# Mutating an antibody Fv against a Bradyrhizobium NIPSNAP protein

The target is a NIPSNAP protein from Bradyrhizobium, whose residues carry no prefix here: MAIVQFTRFKSDKPEEMIKTAKQAKAIFEKHGAEFLRLSRFHTGMWAGEFLISTRYSSWEVYGKVQEALAKDEAFTKLYANTATFAELKGRNIAVGIDL

The starting Fv has heavy (H:) and light (L:) chains, each numbered sequentially: VH: EVQLVQSGAEVKKPGSSVKVSCKASGGTFSDYIYSWVRQAPGQGLEWMGVIYPIYGTTNYAQKFQGRVTITADESTSTAYMELSSLRSEDTAVYYCARSDSEFLAFLYWGQGTLVTVSS VL: NFMLTQPHSVSESPGKTVTISCTRSSGVIFPKYLQWYQQRPGSAPTTVIYEAYFRPSGVPDRFSGSIDSSSNSASLTISGLKTEDEADYYCQSPDDSKKYAVFGGGTKLTVL

Backbone model:
């Protein structure tokens, strides 16, 4: 059962968001995430905000990736740098439902 | 604008119960997570428990397990904390707090409710 | 479970910079799980930093957070200190299960 984490950021520096997302993608996928994807909301109350989506094949994989990120200095530095140009708006986890 | 408005101060006798309310505004009530945190005079913040209104599930700090009951009423957008078998050391200011994520980051706080337990 | 240990008090002069530490006793400190709250005398807490680094809307950029993995600690740094910054400061983290919250003991900041 797939796990997807959604993280929303507000920023007026899209180039920095893209640069950060590229580096984050490499780190998350190295540790076992199926993918990291960057999107930007086009409409609605969050229009203009950035969305980082990360997908995991199971809760076990999700947990192992989070543990690995906690020990990854490259991730820690990347996340600290993100706070200099972006505002974290929210984070949610969705559990996939097989159709 | 997010607001958490709590019920007024209460004076209680030992052995009784108190029920504090926390009326929330700003967004859909059951989309968020509500915790109760207390602070005895001159002391730090002490987390008591949480409710997830969408599922009705709760988690309580071990210290309060068996004495605390946290409930929610979506129709009035109100969370409640009831503490039973009150003792003098339960004298504290009781805060409700809202989290927008399941990681218990308390982004919004109520004004606090003083509960005094005295003979 | 774990404890979050803060210094009991810190003080510094207006215009200067202060740093308040928060050390996790066991397990690994992780930025996504670390918050800082300010509580002025007689007032409810307010959030000044969440997820170690991020400021809620309306919090001045002179408030910042950091993590030191080698000491398993977080820090709240307040630059350009103002008298209104005089308050108690608490760090907080969910536990590893994400079901319970843990507060630090609090730090009283005095602005001389």
């Amino acid at each position: 059962m797939a796990i997807v984490q959604f993280t929303r950021f507000k920023s007026d520096k899209p180039e920095e968001m893209i640069k950060t997302a590229k580096q984050a993608k490499a780190i998350f996928e190295k540790h076992g995430a199926e993918f990291l994807r960057l999107s930007r909301f086009h409409t609605g109350m969050w229009a203009g905000e950035f969305l980082i989506s990360t997908r995991y094949s199971s809760w076990e994989v999700y947990g192992k990736v989070q543990e690995a990120l906690a020990k990854d200095e490259a991730f820690t530095k990347l996340y600290a740098n993100t706070a200099t140009f972006a505002e974290l708006k929210g984070r949610n986890i969705a559990v996939g439902i097989d159709l | 604008e997010v607001q958490l408005v709590q019920s007024g101060a209460e004076v209680k006798k030992p052995g009784s119960s108190v029920k504090v309310s926390c009326k929330a505004s700003g967004g859909t009530f059951s989309d968020y997570i509500y915790s109760w945190v207390r602070q005895a005079p001159g002391q730090g913040l002490e987390w008591m428990g949480v409710i997830y209104p969408i599922y009705g599930t709760t988690n309580y700090a071990q210290k309060f397990q068996g004495r605390v009951t946290i409930t929610a009423d979506e129709s009035t957008s109100t969370a409640y904390m009831e503490l039973s078998s009150l003792r003098s050391e339960d004298t504290a200011v009781y805060y409700c707090a809202r989290s927008d994520s399941e990681f218990l980051a308390f982004l919004y706080w109520g004004q606090g409710t003083l509960v005094t337990v005295s003979s | 479970n774990f404890m979050l240990t803060q210094p009991h008090s810190v003080s510094e002069s207006p215009g200067k910079t202060v740093t308040i530490s928060c050390t996790r006793s066991s397990g690994v400190i992780f930025p996504k799980y670390l918050q800082w709250y300010q509580q002025r005398p007689g007032s409810a807490p307010t959030t000044v930093i969440y997820e170690a680094y991020f400021r809620p809307s309306g919090v001045p950029d002179r408030f910042s957070g950091s993590i030191d993995s080698s000491s398993n600690s977080a820090s709240l740094t307040i630059s350009g200190l103002k008298t209104e910054d005089e308050a108690d400061y608490y760090c907080q983290s969910p536990d590893d299960s994400k079901k319970y919250a843990v507060f630090g003991g609090g730090t009283k900041l005095t602005v001389l």

Every structure and binding effect described here is a computed prediction, not a measurement.

## 1. H:S101W and L:F54E

With H:S101W and L:F54E, predicted binding weakens sharply. H:S101, in CDR-H3, has no lasting target contact, whereas L:F54, in CDR-L2, lies against F9, Y79, A83, E87 and L88. The variant cannot be placed reliably. A charge in this largely hydrophobic patch is a likely cause, though the tryptophan may contribute. The starting design remains the parent sequence.

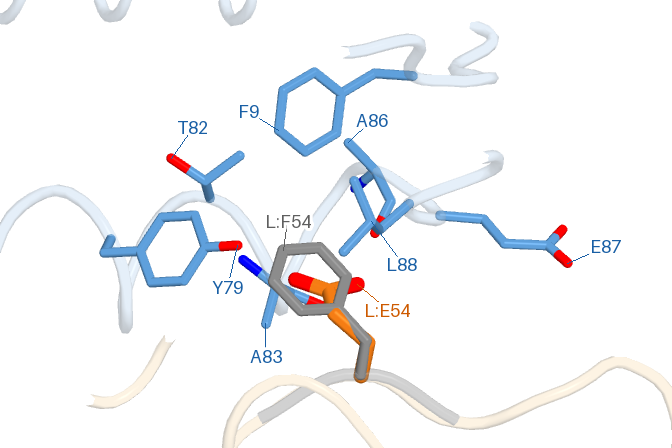
L:F54E overlaid on the parent pose near F9, Y79, A83 and L88, with the old side chain gray, the new one orange and target residues blue. Throughout, dashed lines are the polar contacts of just the one model drawn; some don't hold up in repeat predictions, and the text doesn't count them.

## 2. L:E51W and L:F54T

The L:E51W and L:F54T mutations severely compromise predicted affinity. In the parent, L:E51 of CDR-L2 hydrogen-bonds to Y79, touches L88 and forms a salt bridge with R91. Tryptophan cannot keep that charge pair, and threonine offers much less surface than the L:F54 ring. No dependable pose emerges, and both mutations are dropped.

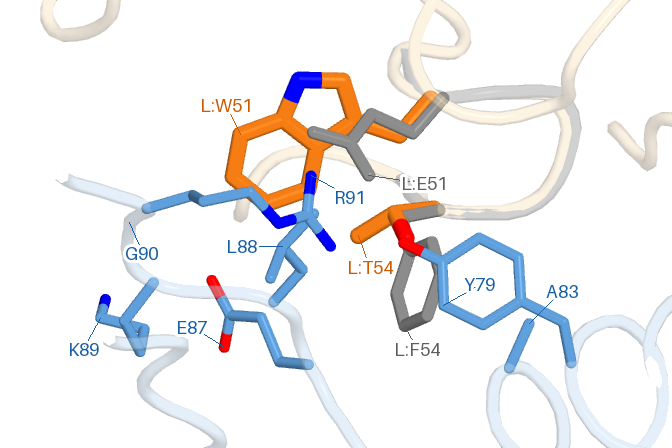
L:E51W and L:F54T overlaid on the parent pose, beside Y79, A83, L88 and R91.

## 3. L:P31S and L:K32Q

With L:P31S and L:K32Q in CDR-L1, affinity is expected to increase greatly. Serine touches Y79 as proline does. The lysine holds a positive charge near the positive R91, while neutral glutamine rests against both R91 and Y79. Elsewhere, H:F103 gains contact with I93, and L:Y33 hydrogen-bonds to Q66. Relief of repulsion is a plausible explanation, although neither mutation is tested alone. This becomes the parent sequence.

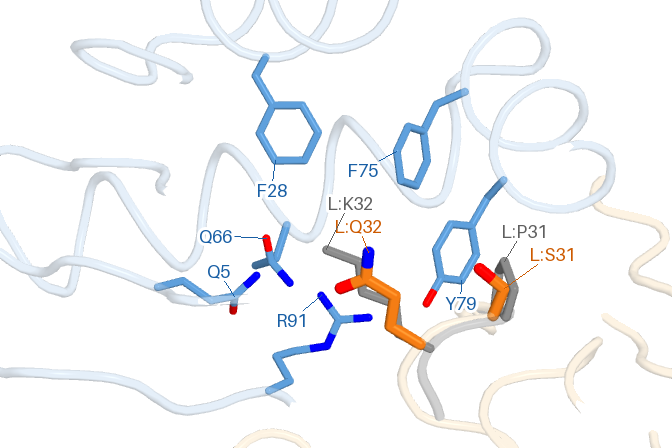
L:P31S and L:K32Q with Q66, F75, Y79 and R91.

## 4. L:F30Q and L:Q32E

Introduced into CDR-L1, L:F30Q and L:Q32E give a much lower computed affinity. L:F30 covers the helical residues L69, A70 and F75, but glutamine finds no stable contact. L:E32 touches F75 and Y79 and, despite its charge, forms no salt bridge with R91. Lost hydrophobic packing may explain the decline. The parent sequence stands.

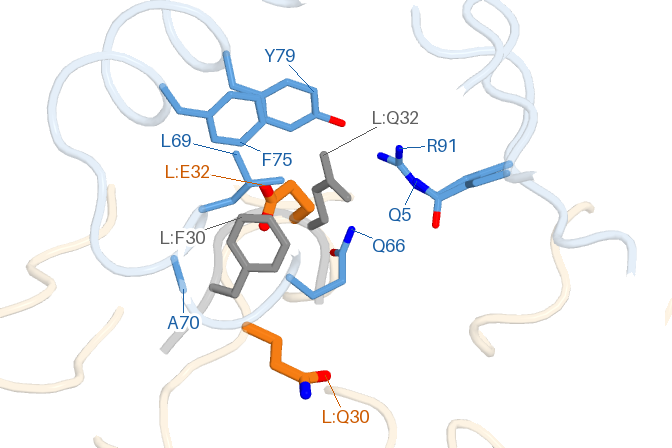
L:F30Q and L:Q32E among L69, A70, F75, Y79 and R91.

## 5. L:V28W and L:E51M

For L:V28W with L:E51M, the predicted consequence is a large loss of binding. L:V28, in CDR-L1, sits against A70 and K71, where tryptophan may be too bulky. Methionine cannot reproduce the polar bonds from L:E51 to Y79 and R91. The model settles on no reliable complex, and neither mutation is kept.

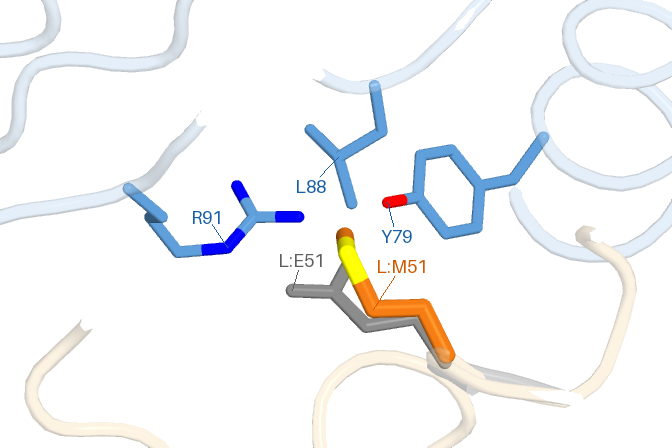
L:E51M superimposed on the parent pose, with Y79, L88 and R91.

## 6. L:S31T

With L:S31T, modelled binding weakens. Threonine adds a methyl group close to the CDR-L1 backbone, yet both side chains touch Y79, so the contacts do not explain the difference. Serine stays.

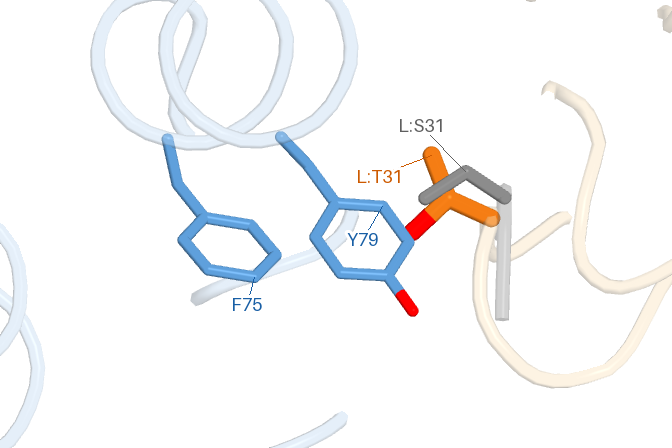
L:S31T beside F75 and Y79.

## 7. L:E51Y and L:Y53A

The L:E51Y and L:Y53A mutations greatly reduce predicted affinity. L:Y51 still touches L88 and R91 and makes a backbone hydrogen bond with Y79, but the salt bridge is gone. L:Y53 lies against Y79 and A80, whereas alanine only grazes A80 and A83. Although L:Q32 and L:Y33 gain contacts, L:F30 loses L69, A70 and F75, suggesting that changes in CDR-L2 can unsettle CDR-L1. The variant is set aside.

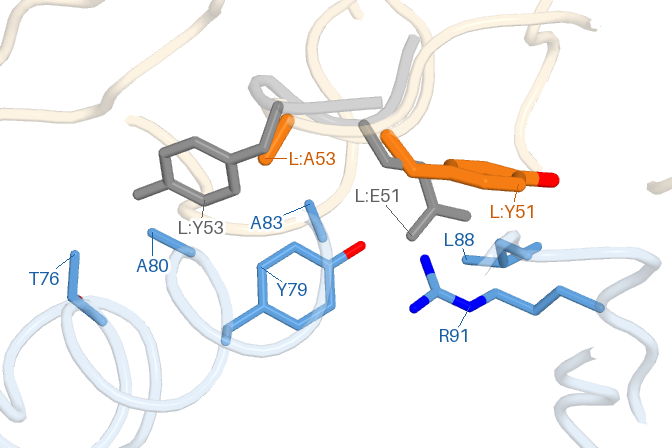
L:E51Y and L:Y53A with Y79, A80, A83, L88 and R91.

## 8. L:F30W and L:E51R

Given L:F30W and L:E51R, affinity is expected to fall steeply. Arginine replaces the partner of R91 with a like charge, and tryptophan enlarges the ring facing L69, A70 and F75. Repulsion and crowding are both plausible, but there is no trustworthy pose to inspect. The parent sequence is unchanged.

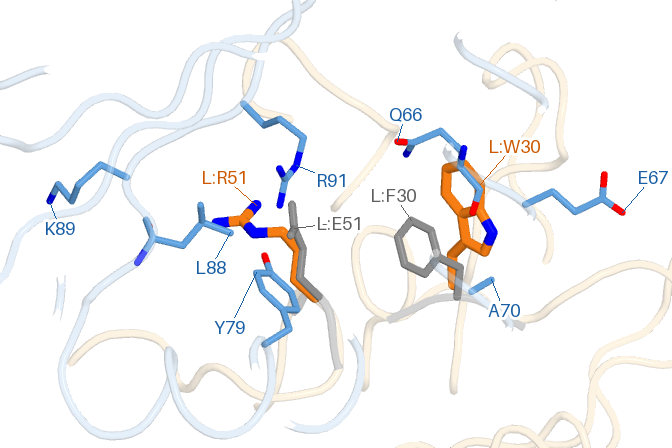
L:F30W and L:E51R overlaid on the parent pose, near Q66, A70, Y79 and R91.

## 9. L:I29F and L:Q32Y

Introduced together, L:I29F and L:Q32Y leave computed affinity about the same. L:F29 only brushes A70, as isoleucine does. L:Y32 keeps Y79 and R91 and adds F75, but H:F103 loses I93, L:V28 loses K71, and the hydrogen bond from L:Y33 to Q66 disappears. These gains and losses may cancel. The parent sequence is retained.

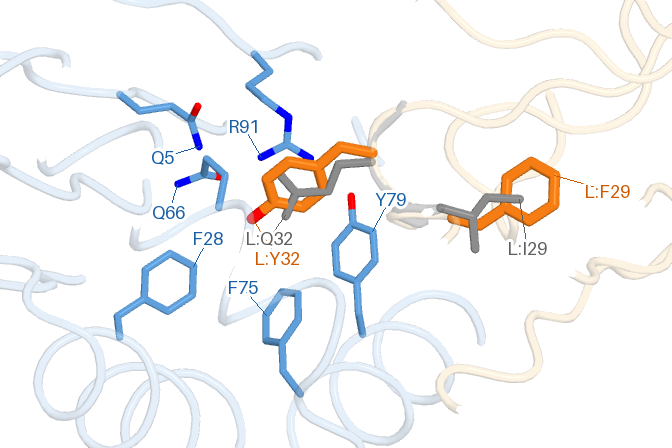
L:I29F and L:Q32Y with Q66, F75, Y79 and R91.

## 10. L:Y50F and L:E51F

For L:Y50F with L:E51F, the modelled result is a large loss of binding. The framework residue L:Y50 rests on the strand residue L88 and hydrogen-bonds to its backbone. The mutations remove both its hydroxyl and the neighboring carboxylate, and no convincing pose remains. Hydrophobic rings alone seem insufficient here, and both are discarded.

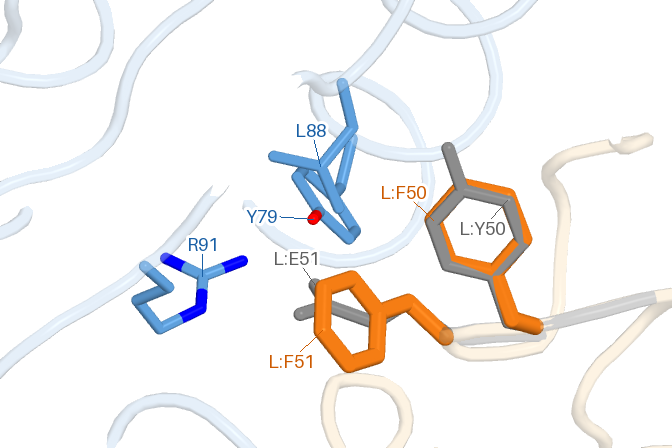
L:Y50F and L:E51F superimposed on the parent pose, beside Y79, L88 and R91.

## 11. L:F54I

With L:F54I, predicted binding weakens drastically. Phenylalanine spans F9 and L88 on the strands and Y79 and A83 on a helix, while the isoleucine variant has no reliable placement. This single mutation preserves hydrophobicity, so the patch probably needs the reach and flat shape of a ring. L:F54 stays.

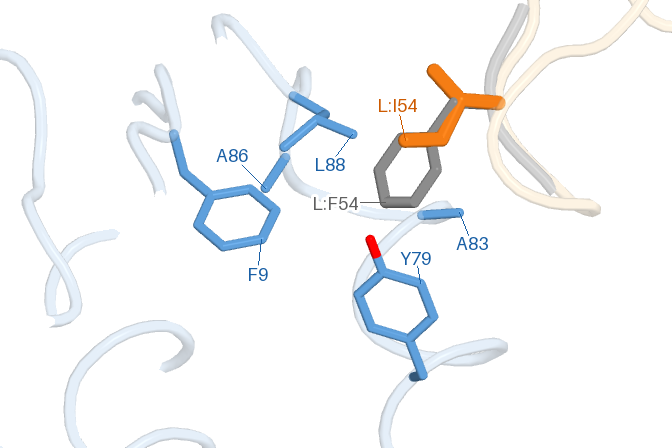
L:F54I overlaid on the parent pose, among F9, Y79, A83 and L88.

## 12. L:F30M

The L:F30M mutation compromises predicted affinity. Methionine touches Q66 and E67 instead of L69, A70 and F75, and L:Q32 gains a hydrogen bond to Q66. A flexible chain against polar residues is apparently a poor exchange for a ring on a hydrophobic patch. The parent sequence keeps phenylalanine.

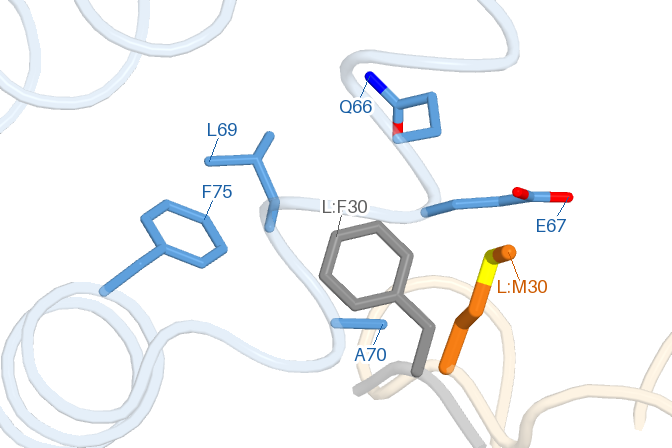
L:F30M with Q66, E67, L69, A70 and F75.

## 13. L:Y53R

After L:Y53R, affinity is expected to decrease sharply. Tyrosine lies on Y79 and A80, but the variant adopts a different pose, with arginine touching A70 and hydrogen-bonding to T76 and the L69 backbone. The new bonds apparently do not compensate for leaving the original arrangement, and arginine is not carried forward.

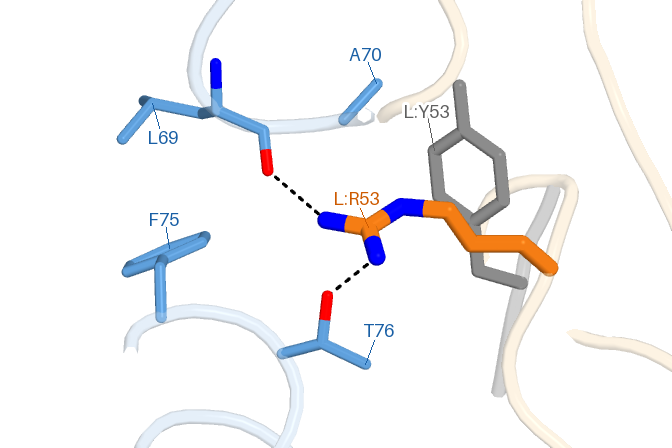
L:Y53R near L69, A70, F75 and T76, with the parent binder laid onto the variant's pose.

## 14. H:E102Y and L:P94L

Introduced into the binder, H:E102Y and L:P94L give an improved predicted affinity. In CDR-H3, glutamate only skims R91 and I93, while tyrosine settles against I93, plausibly a better match for that nonpolar strand residue. Neither L:P94 nor L:L94, in CDR-L3, makes sustained target contact. L:Q32 also gains a hydrogen bond to Q66. Both mutations enter the parent sequence.

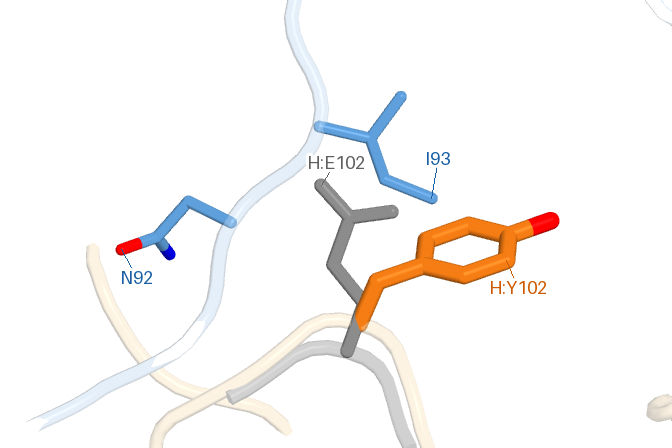
H:E102Y beside N92 and I93.

## 15. L:V28I and L:E51Q

For L:V28I with L:E51Q, the computed consequence is a large loss of binding. Isoleucine adds a carbon beside A70 and K71, while glutamine keeps the shape of L:E51 but removes its charge. Even these modest changes leave the pose uncertain. The missing R91 salt bridge is the likelier cause, though the pair does not isolate it. Neither is kept.

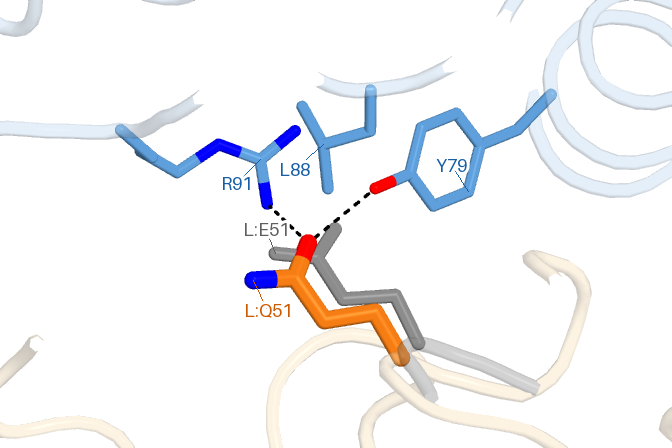
L:E51Q with Y79, L88 and R91.

## 16. H:Y102E

With H:Y102E, modelled binding weakens. Packing against I93 gives way to glancing contact with N92 and I93. L:Q32 also loses Y79, and L:S69 loses a hydrogen bond to E73. Because L:L94 is still present, this reversal isolates a benefit from the tyrosine, which stays in the parent sequence.

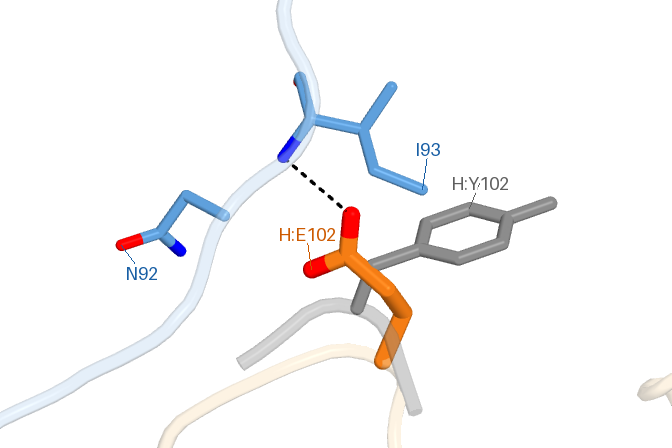
H:Y102E next to N92 and I93.

## 17. L:Y53F

The L:Y53F mutation boosts predicted affinity. The ring still lies against Y79 and A80, while L:S31 loosens from Y79 and L:Q32 loses its hydrogen bond to Q66. These contacts do not explain the gain, although a ring without a hydroxyl may be easier to bury against the helix. This becomes the parent sequence.

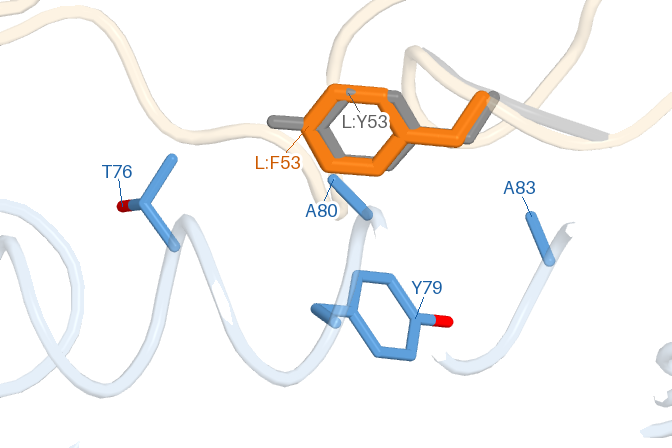
L:Y53F with T76, Y79, A80 and A83.

## 18. L:S31Y and L:F54H

Given L:S31Y and L:F54H, affinity is expected to decrease. L:Y31 presses against F75 and Y79, which serine only grazes. L:H54 keeps the phenylalanine's contacts and adds a hydrogen bond to T82. L:Q32 trades Y79 for hydrogen bonds to Q5 and R91, L:F30 trades F75 for Q66, and H:F103 loses Y62. The lost packing, or burial of a more polar ring, may outweigh the added bonds. The parent sequence stands.

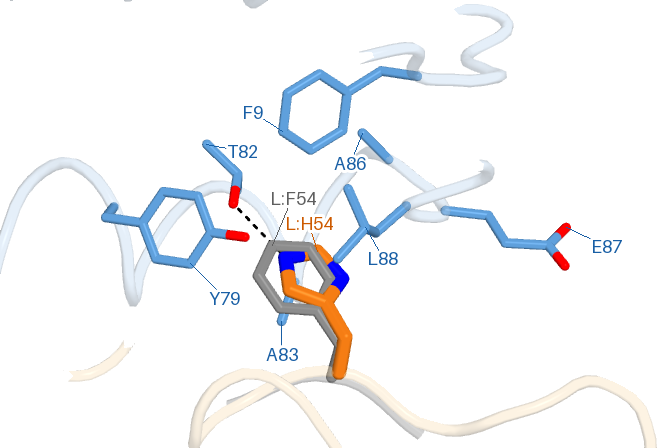
L:F54H among F9, Y79, T82, A83 and L88.

## The final design and what the target wants

The best design is variant 17, which carries H:E102Y, L:P31S, L:K32Q, L:Y53F and L:P94L. Its interface is modelled with confidence, and its predicted binding is far better than that of the starting Fv.

Its sequence is: VH: EVQLVQSGAEVKKPGSSVKVSCKASGGTFSDYIYSWVRQAPGQGLEWMGVIYPIYGTTNYAQKFQGRVTITADESTSTAYMELSSLRSEDTAVYYCARSDSYFLAFLYWGQGTLVTVSS VL: NFMLTQPHSVSESPGKTVTISCTRSSGVIFSQYLQWYQQRPGSAPTTVIYEAFFRPSGVPDRFSGSIDSSSNSASLTISGLKTEDEADYYCQSLDDSKKYAVFGGGTKLTVL

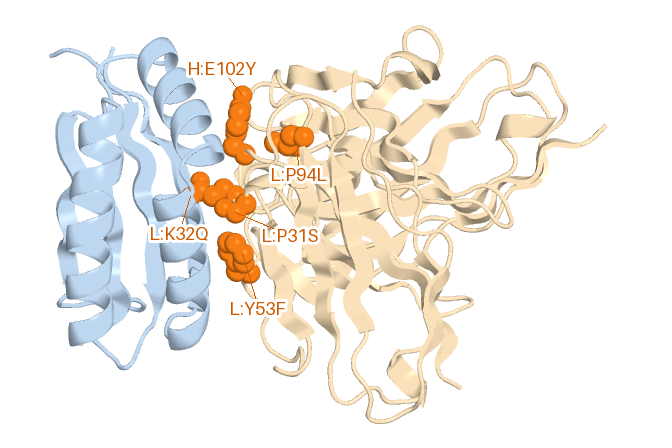
The whole final complex, with the target pale blue, the binder pale orange and side chains that differ from the start as orange spheres.

The predictions favor an interface carried mainly by the light chain, with phenylalanines on the target's hydrophobic surfaces. L:F30 covers L69, A70 and F75, L:F53 covers Y79 and A80, and L:F54 sits among F9, Y79, T82, A83 and L88. The aliphatic L:V28 and L:I67 add packing along the helical surface.

Among polar contacts, they favor glutamate at L:51, bonded to Y79 and R91. Every variant replacing it fares far worse, although each carries a second mutation. L:Y50 and L:Y33 supply hydrogen bonds to the L88 backbone and Q66, respectively. Nearby, the preferred combination is a small serine at L:31 and a neutral residue such as glutamine at L:32.

In CDR-H3, H:F103 covers Y62, R91 and I93. Tyrosine is favored over glutamate at H:102, although it is not among the final model's steady contacts.

The predictions argue against positive charge near R91, against replacing the rings at L:30, L:53 and L:54 with nonaromatic side chains, and against giving up hydrophobic packing for extra hydrogen bonds.